Mutating a minibinder against a Bacillota deacylase

The target is a deacylase from Bacillota, possibly one domain of it: MDIKNSPYPEGRTAFSIPVLGEKPINAVLLAGKRPGKTLVVTAGVHGNEYVGIQAVRELIREIQPLELSGRLLLVPLVNESGFYQGTHLIPADGKNLNRCFPGSTRGSTALRMAHALESALYNQADFLVDLHGGGASESMTPLAFFPVGAGAEMTRITRAAGNALTVDFLVQSYADNGLYSYANRCQIPSLLLERGGGAAWDDAQVHACKQNIYELMDHLGILSCKKTLSPPQEIQEARYEEAAEAGFWYCRKKPGEPIYKGEVLGNLLNSQGELLQQCIAAYDGVVLYLTHALGVKKGGPLIAYGKRVSNTP

The starting minibinder is: SEKEEKIIELISILINSFHSVPFAYKKVKNSKGESPEKQKELKKFYINKIKYYFEIKEMLKEAIQ

Backbone model:
Amino acid sequence: MDIKNSPYPEGRTAFSIPVLGEKPINAVLLAGKRPGKTLVVTAGVHGNEYVGIQAVRELIREIQPLELSGRLLLVPLVNESGFYQGTHLIPADGKNLNRCFPGSTRGSTALRMAHALESALYNQADFLVDLHGGGASESMTPLAFFPVGAGAEMTRITRAAGNALTVDFLVQSYADNGLYSYANRCQIPSLLLERGGGAAWDDAQVHACKQNIYELMDHLGILSCKKTLSPPQEIQEARYEEAAEAGFWYCRKKPGEPIYKGEVLGNLLNSQGELLQQCIAAYDGVVLYLTHALGVKKGGPLIAYGKRVSNTP
Amino acid sequence: SEKEEKIIELISILINSFHSVPFAYKKVKNSKGESPEKQKELKKFYINKIKYYFEIKEMLKEAIQ
């Protein structure tokens, strides 16, 4: 189906995105009277990242399609089985869908889902935003990732869009195998928005997430909204520290806190209290997100931080 | 029936896969000012869409039999 190049009625239209041998993924098209760009919004690629899921459900009801210049293609819940089981993984094969791009027609469930999303969404999108909320054991501030490894034009377009958002940080990313990051490799401008943390949600976070979508629509000329004058702080050279061994994690920081080169950010201990690993700040910067859980597995995330890009009003 | 539902599912997937092929071709065609690495990556994207279309077509052929 090619909704971008075919006449569709103004208003709301429900779609199903077929996934071979699986329950289809539900989507909704909001089509306006006037021509314009198509914004694709996805949520629930990780089924337990609730803020974006609820925000999209509310936007489907709240947006008046006839006021749009262009279209919204909204996917409120990609990973439905993960949502009901409280996991970020695809339960059928245990895979992280946001590491499965490009997908496969003959692979396991997550790979077939990735193929279905590419085939249905990428050719519709003038811009794509993928709504996430961090891990169930993570604490974070609201941020957006944009690509720096998919070519200068994608970086320029997505940086400009990210600077229109009310979030704390706009983070340079080299990710390349997720829904948003593979889209950028295919020259489809895309962002990943992080809001939530800890498998938590509330009305204030949902409202802020909806506002980010209105800000993006305004940036794209789809629907005017009240603009913020305070762009996010751009972050470069982000580091993602992981546990070398399973252990007891004692983080000394909170999201958004400044850090200084040489500062101890946290300690990983074994069950006898012996030091296994120490996370030390490689440079001056700021904490993006961290694991607040005491127990971590080998390879599990500990703390993410990055260097501020010089950014004067 | 279950067989008929699978055939209908595969037809829907085949249609989506088919529509993605000219889109991917347009990305390749429009990449002539980009780096060689970017052009190669877009060609991979296009080749994958062709591959996926024929794989779904084979699945449909098998399901009909």
């Amino acid at each position: 189906m090619d909704i971008k190049n075919s006449p569709y009625p103004e208003g709301r239209t429900a779609f199903s995105i077929p996934v071979l041998g699986e329950k289809p993924i539900n989507a909704v098209l909001l089509a306006g009277k006037r021509p314009g760009k198509t914004l694709v919004v996805t949520a629930g690629v990780h089924g337990n990242e609730y803020v974006g899921i609820q925000a999209v459900r509310e936007l489907i009801r709240e947006i008046q399609p006839l006021e749009l210049s262009g279209r919204l293609l909204l996917v409120p819940l990609v990973n439905e089985s993960g949502f009901y089981q409280g996991t970020h993984l695809i339960p059928a094969d245990g895979k992280n869908l946001n590491r499965c791009f490009p997908g496969s027609t003959r692979g396991s469930t997550a790979l077939r889902m990735a193929h279905a999303l590419e085939s249905a969404l990428y050719n519709q999108a003038d811009f794509l935003v993928d709504l996430h909320g961090g891990g169930a054991s993570e604490s974070m501030t609201p941020l957006a990732f944009f690509p720096v490894g998919a070519g200068a034009e994608m970086t320029r377009i997505t940086r400009a869009a990210g600077n229109a958002l009310t979030v704390d940080f706009l983070v340079q990313s080299y990710a390349d195998n997720g829904l948003y990051s593979y889209a950028n490799r295919c020259q489809i401008p895309s962002l990943l928005l992080e809001r939530g943390g800890g498998a938590a949600w509330d009305d204030a976070q949902v409202h802020a997430c909806k506002q980010n979508i209105y800000e993006l629509m305004d940036h794209l000329g789809i629907l005017s909204c009240k603009k913020t004058l305070s762009p996010p702080q751009e972050i470069q050279e982000a580091r993602y520290e992981e546990a070398a061994e399973a252990g007891f994690w004692y983080c000394r920081k909170k999201p958004g806190e400044p850090i200084y080169k040489g500062e101890v950010l946290g300690n990983l201990l074994n069950s006898q209290g012996e030091l296994l690993q120490q996370c030390i700040a490689a440079y001056d910067g700021v904490v993006l997100y961290l694991t607040h859980a005491l127990g971590v597995k080998k390879g599990g995330p500990l703390i993410a931080y990055g260097k501020r890009v010089s950014n004067t009003p | 029936s279950e067989k008929e539902e699978k055939i209908i599912e595969l037809i829907s997937i085949l249609i989506n896969s088919f529509h993605s092929v000219p889109f991917a071709y347009k990305k390749v065609k429009n990449s002539k000012g980009e780096s060689p690495e970017k052009q190669k990556e877009l060609k991979k994207f296009y080749i994958n869409k062709i591959k996926y279309y024929f794989e779904i077509k084979e699945m449909l052929k098998e399901a009909i039999q």

All the structures and binding effects we discuss are predicted by computer, and none has been measured at the bench.

Our first candidate is L42P/Y52R, and it comes out far behind the start in the prediction. Both positions lie in the binder's second helix, where L42 rests against the target's C186 and Q187, while Y52 hydrogen bonds to the target's G103 backbone and touches its T105 and H115. The mutant cannot be placed reliably. Proline may disrupt the helix, and arginine lacks the aromatic ring, but we cannot separate the two effects.

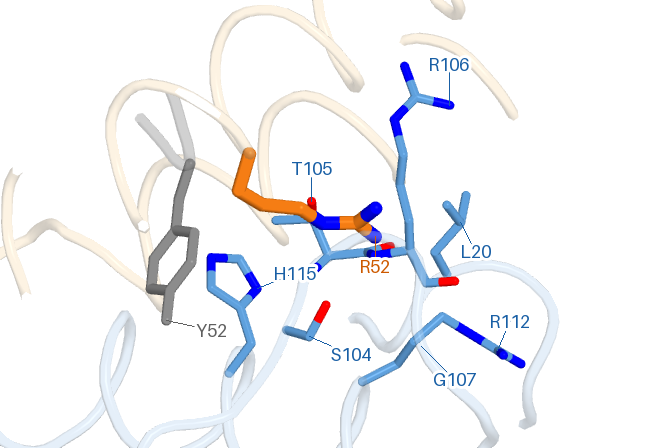
Y52R, overlaid on the earlier pose near target T105 and H115, with the old side chain gray, the new one orange and target residues blue. Only one of the repeated predictions is pictured each time, with dashes for its possible hydrogen bonds; the description keeps to bonds found in a majority of the models.

Next is H19M, in the first helix, which leaves predicted binding essentially unchanged. Methionine touches the target's M1 and D2 just as histidine does, and its backbone hydrogen bonds to target N123. That extra bond brings no clear benefit, so we keep the starting design.

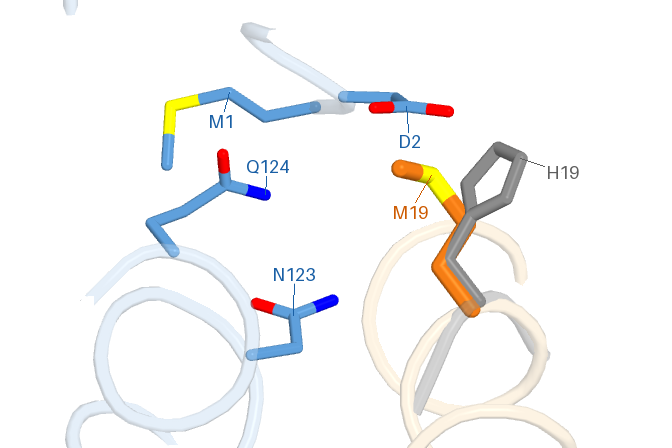
H19M beside target M1, D2 and N123.

E41Y, in the second helix, is computed to be strongly unfavorable. The glutamate forms a salt bridge with the target's R185, and with tyrosine there is no dependable model of the complex. A plausible reading is that a bulky, neutral ring cannot stand in for the negative charge.

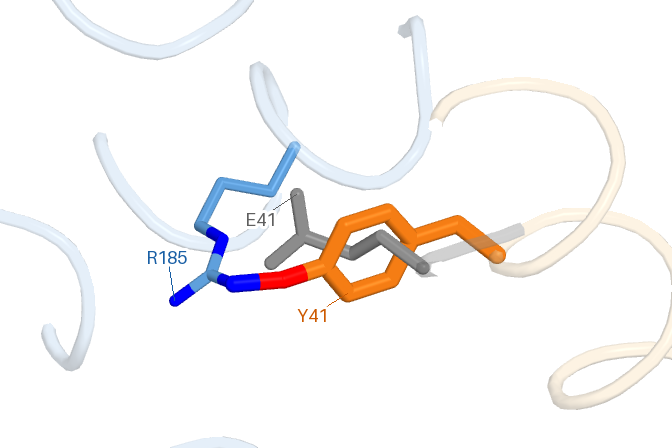
E41Y beside target R185.

With S12A/F45Y, predicted binding is improved. In the first helix, alanine keeps serine's contact with target P18. In the second, tyrosine keeps phenylalanine's contacts with target Y182 and C186 and adds a hydrogen bond to target E118. The binder's K49 now also packs against E118, while its H19 loses touch with target M1. The new hydroxyl may help, as may alanine's preference for helices. Both mutations go into the best design so far.

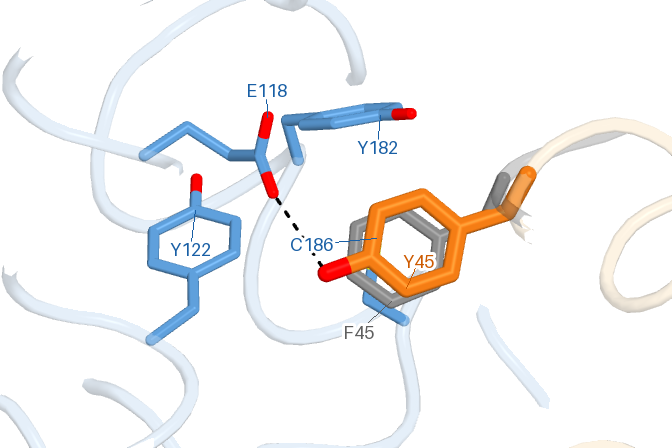
F45Y among target E118, Y122, Y182 and C186.

On that background, E55Q/I56V falls far behind in the prediction. Both second-helix positions face the target's T105. Glutamine preserves the hydrogen bond to it, but the shorter valine hardly reaches it, and the binder's M59 loses contact with it too. Looser packing could be the cause, although the lost charge may also matter.

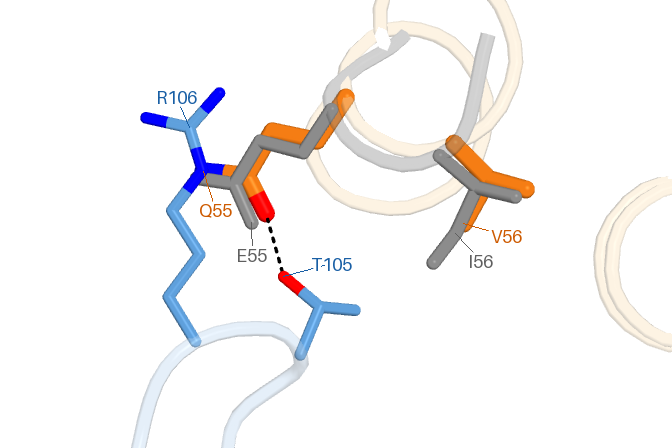
E55Q/I56V beside target T105 and R106.

Now take H19R, which is computed to be favorable. Histidine here touches target D2 and makes a backbone hydrogen bond to target N123. Arginine gives up that bond and lies against both M1 and D2 of the target. A positive charge may suit the nearby aspartate, though no salt bridge is modelled. R19 joins the best design so far.

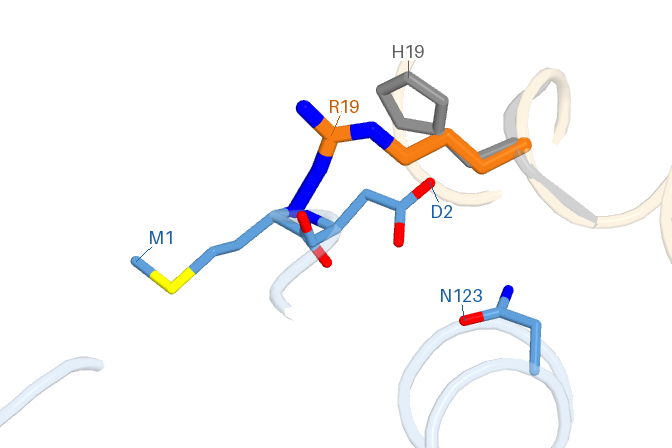
H19R near target M1, D2 and N123.

For S20A/K38R, predicted binding is greatly reduced. S20, in the first helix, hydrogen bonds to the backbone of target S119, which alanine's side chain cannot do. K38, in the second, bonds to the backbones of target A150 and R185, whereas arginine keeps the R185 bond and merely touches A150. The binder's Y45 and K49 also lose hydrogen bonds to target E118 and S119, respectively, suggesting a wider disturbance from either mutation or both.

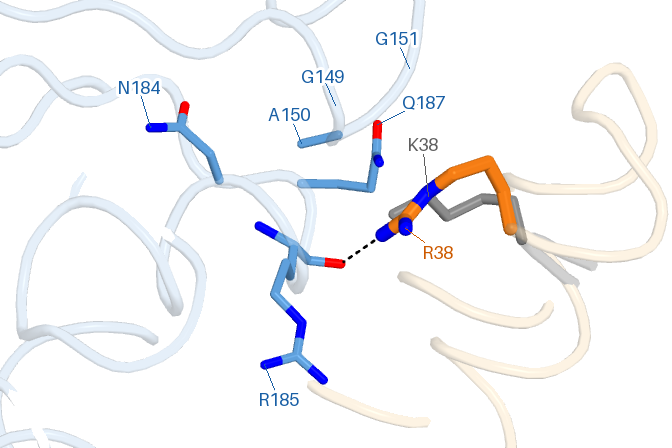
K38R near target A150, R185 and Q187.

The candidate E9Y/Y45Q is computed to be highly unfavorable. E9, in the first helix, touches target L20 and hydrogen bonds to the target's G21 backbone, while Y45 sits against target E118, Y182 and C186. No trustworthy arrangement emerges for the mutant, so we cannot tell which patch suffers more.

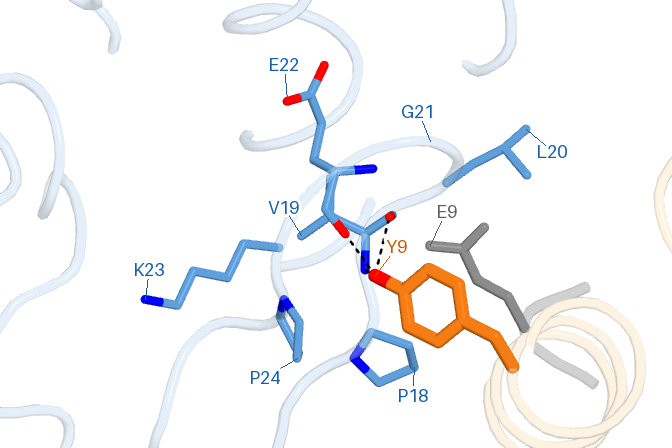
E9Y near target L20, G21 and E22.

R19F/L42A comes out far behind in the prediction. It replaces the arginine beside target M1 and D2 and trims the leucine that meets target C186 and Q187. Again the binder's placement is uncertain. Both candidates that remove L42 fare badly, which suggests its bulk matters, but each carries a second mutation.

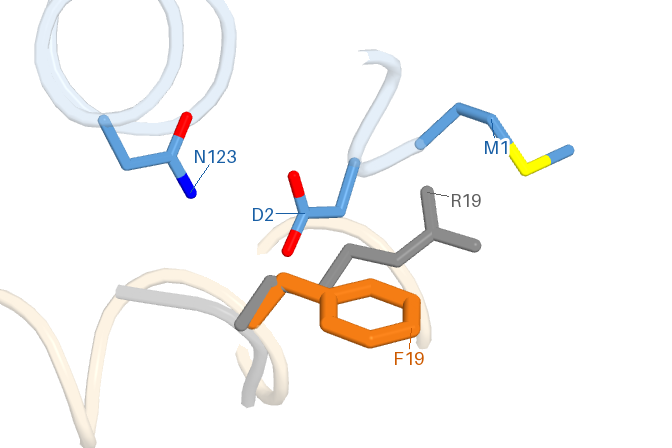
R19F near target M1, D2 and N123.

Predicted binding is reduced by R19H/E62K. Histidine touches target M1 and D2 as arginine does, and position 62, in the second helix, has no lasting target contact either way. The contacts do not explain the drop, though it agrees with the earlier preference for arginine over histidine.

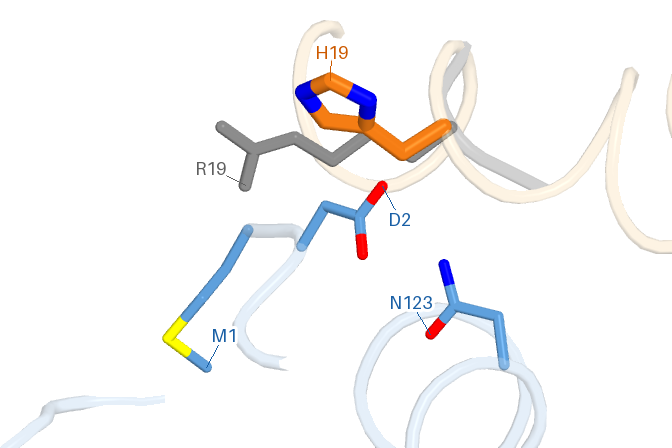
R19H beside target M1, D2 and N123.

E55S, on its own, sharply reduces predicted binding. Glutamate hydrogen bonds to target T105, while serine only grazes T105 and its neighbor R106. Reach probably matters here. Recall, though, that the candidate with glutamine keeps this bond and still does poorly, so the bond alone is no guarantee.

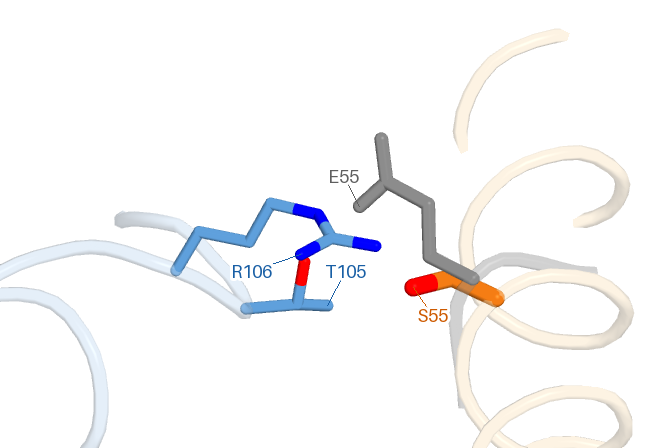
E55S beside target T105 and R106.

We come to N16M/K38I, which comes out far ahead in the prediction. In the first helix, asparagine's hydrogen bond to the target's M1 backbone gives way to methionine nestling among target P18, A116, S119 and A120. Isoleucine trades lysine's bonds to the target's A150 and R185 backbones for contact with its Q187. Meanwhile, the binder's E41 packs less against R185, and its Y45 loses the hydrogen bond to target E118. Burying nonpolar surface plausibly outweighs these losses, since exposed hydrogen bonds must compete with water. The credit belongs to the pair, and both enter the best design so far.

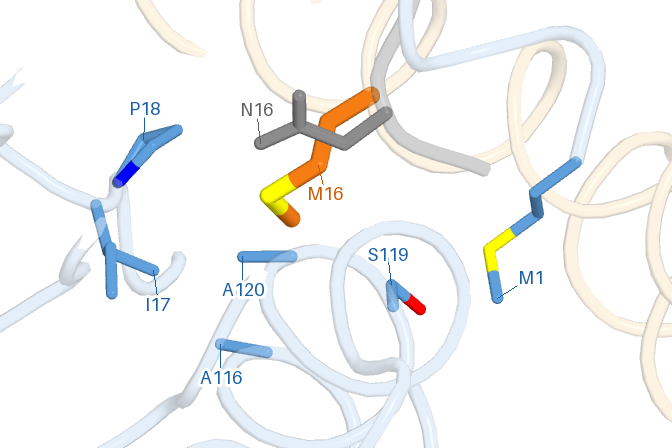
N16M among target M1, P18, A116, S119 and A120.

K27Y, in the first helix, is computed to be very unfavorable. Lysine hydrogen bonds to the backbone of target Q187, whereas tyrosine only leans on that residue. The flexible amine seems better suited to this spot. The binder's Y45 regains its bond to target E118, but that does not compensate.

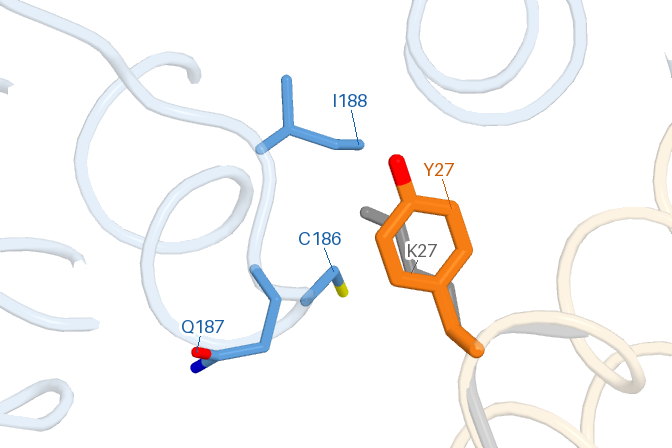
K27Y near target C186, Q187 and I188.

With Y25K, predicted binding stays about level. Neither side chain at this first-helix position makes steady contact with the target, which probably explains the tolerance. We keep the tyrosine.

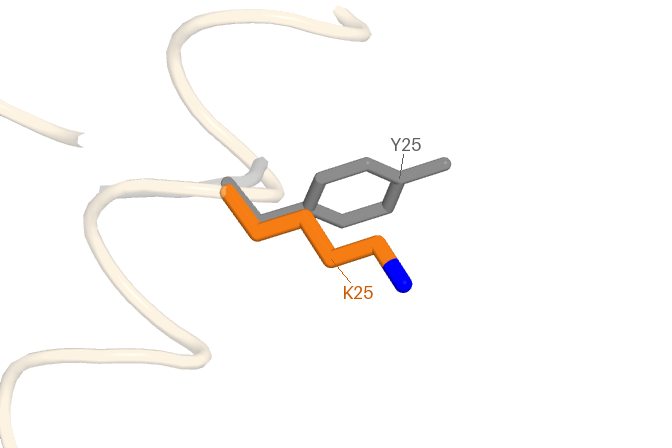
Y25K, with no target residue close enough to draw.

I13H/Y45R comes out behind in the prediction. I13, in the first helix, touches target P18 and L20. Histidine keeps only L20, and the binder's L10 loses its own contact with that residue. Arginine at 45 forms a salt bridge with target E118 and touches target Y122 and C186, but leaves Y182. The binder's E41 regains packing against target R185. The lost nonpolar contacts may cost more than these gains return.

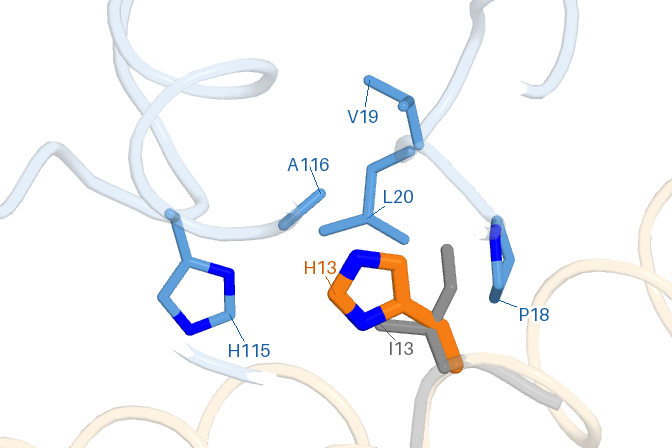
I13H near target P18, V19 and L20.

M16N/Y45R is computed to be unfavorable. Asparagine only brushes target P18 and S119, giving up methionine's snug fit. Arginine again pairs with target E118 and touches C186 while losing Y182. Added packing of binder E41 and Y52 against target R185 and S104, respectively, does not make up the difference. This fits a preference for methionine at 16 and a ring at 45, without isolating either.

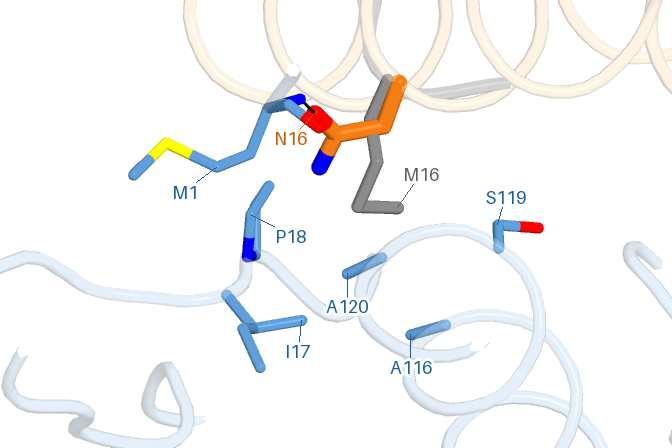
M16N among target P18, A116, S119 and A120.

The best design overall carries S12A/N16M/H19R/K38I/F45Y. It comes out far ahead of the start in the prediction, with a confidently modelled interface, and its sequence is: SEKEEKIIELIAILIMSFRSVPFAYKKVKNSKGESPEIQKELKKYYINKIKYYFEIKEMLKEAIQ

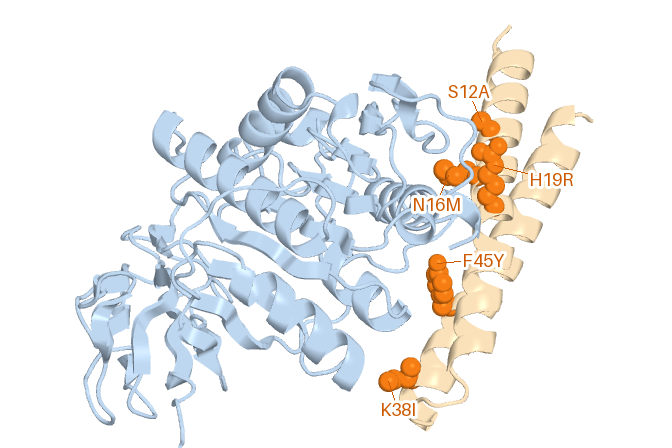
The final complex, with the target pale blue, the binder pale orange and side chains that differ from the start as orange spheres.

So what does this target want from a binder? Along the first helix, the predictions favor nonpolar side chains: L10, A12 and I13 over the target's P18 and L20, M16 reaching toward its A116 and A120, and the untested F23 against its Y122, N123 and I188. At either end, the binder's E9 and K27 hydrogen bond to the target's backbone. Arginine is favored at binder position 19, although it is not among the final model's steady contacts.

Along the second helix, the predictions favor aliphatic I38 and L42 by target Q187, an aromatic Y45 against target Y182 and C186, and complementary charges, with E41 facing target R185 and K49 facing target E118. Around target T105, they favor the ring of Y52, the long polar E55, and the nonpolar bulk of I56 and M59.

They disfavor tyrosine at binder positions 27 and 41 and serine at 55. On the less certain evidence of paired mutations, they also argue against proline or alanine at 42, shortening I56, removing the hydroxyl of S20, and giving up the ring at 45, even in exchange for a salt bridge.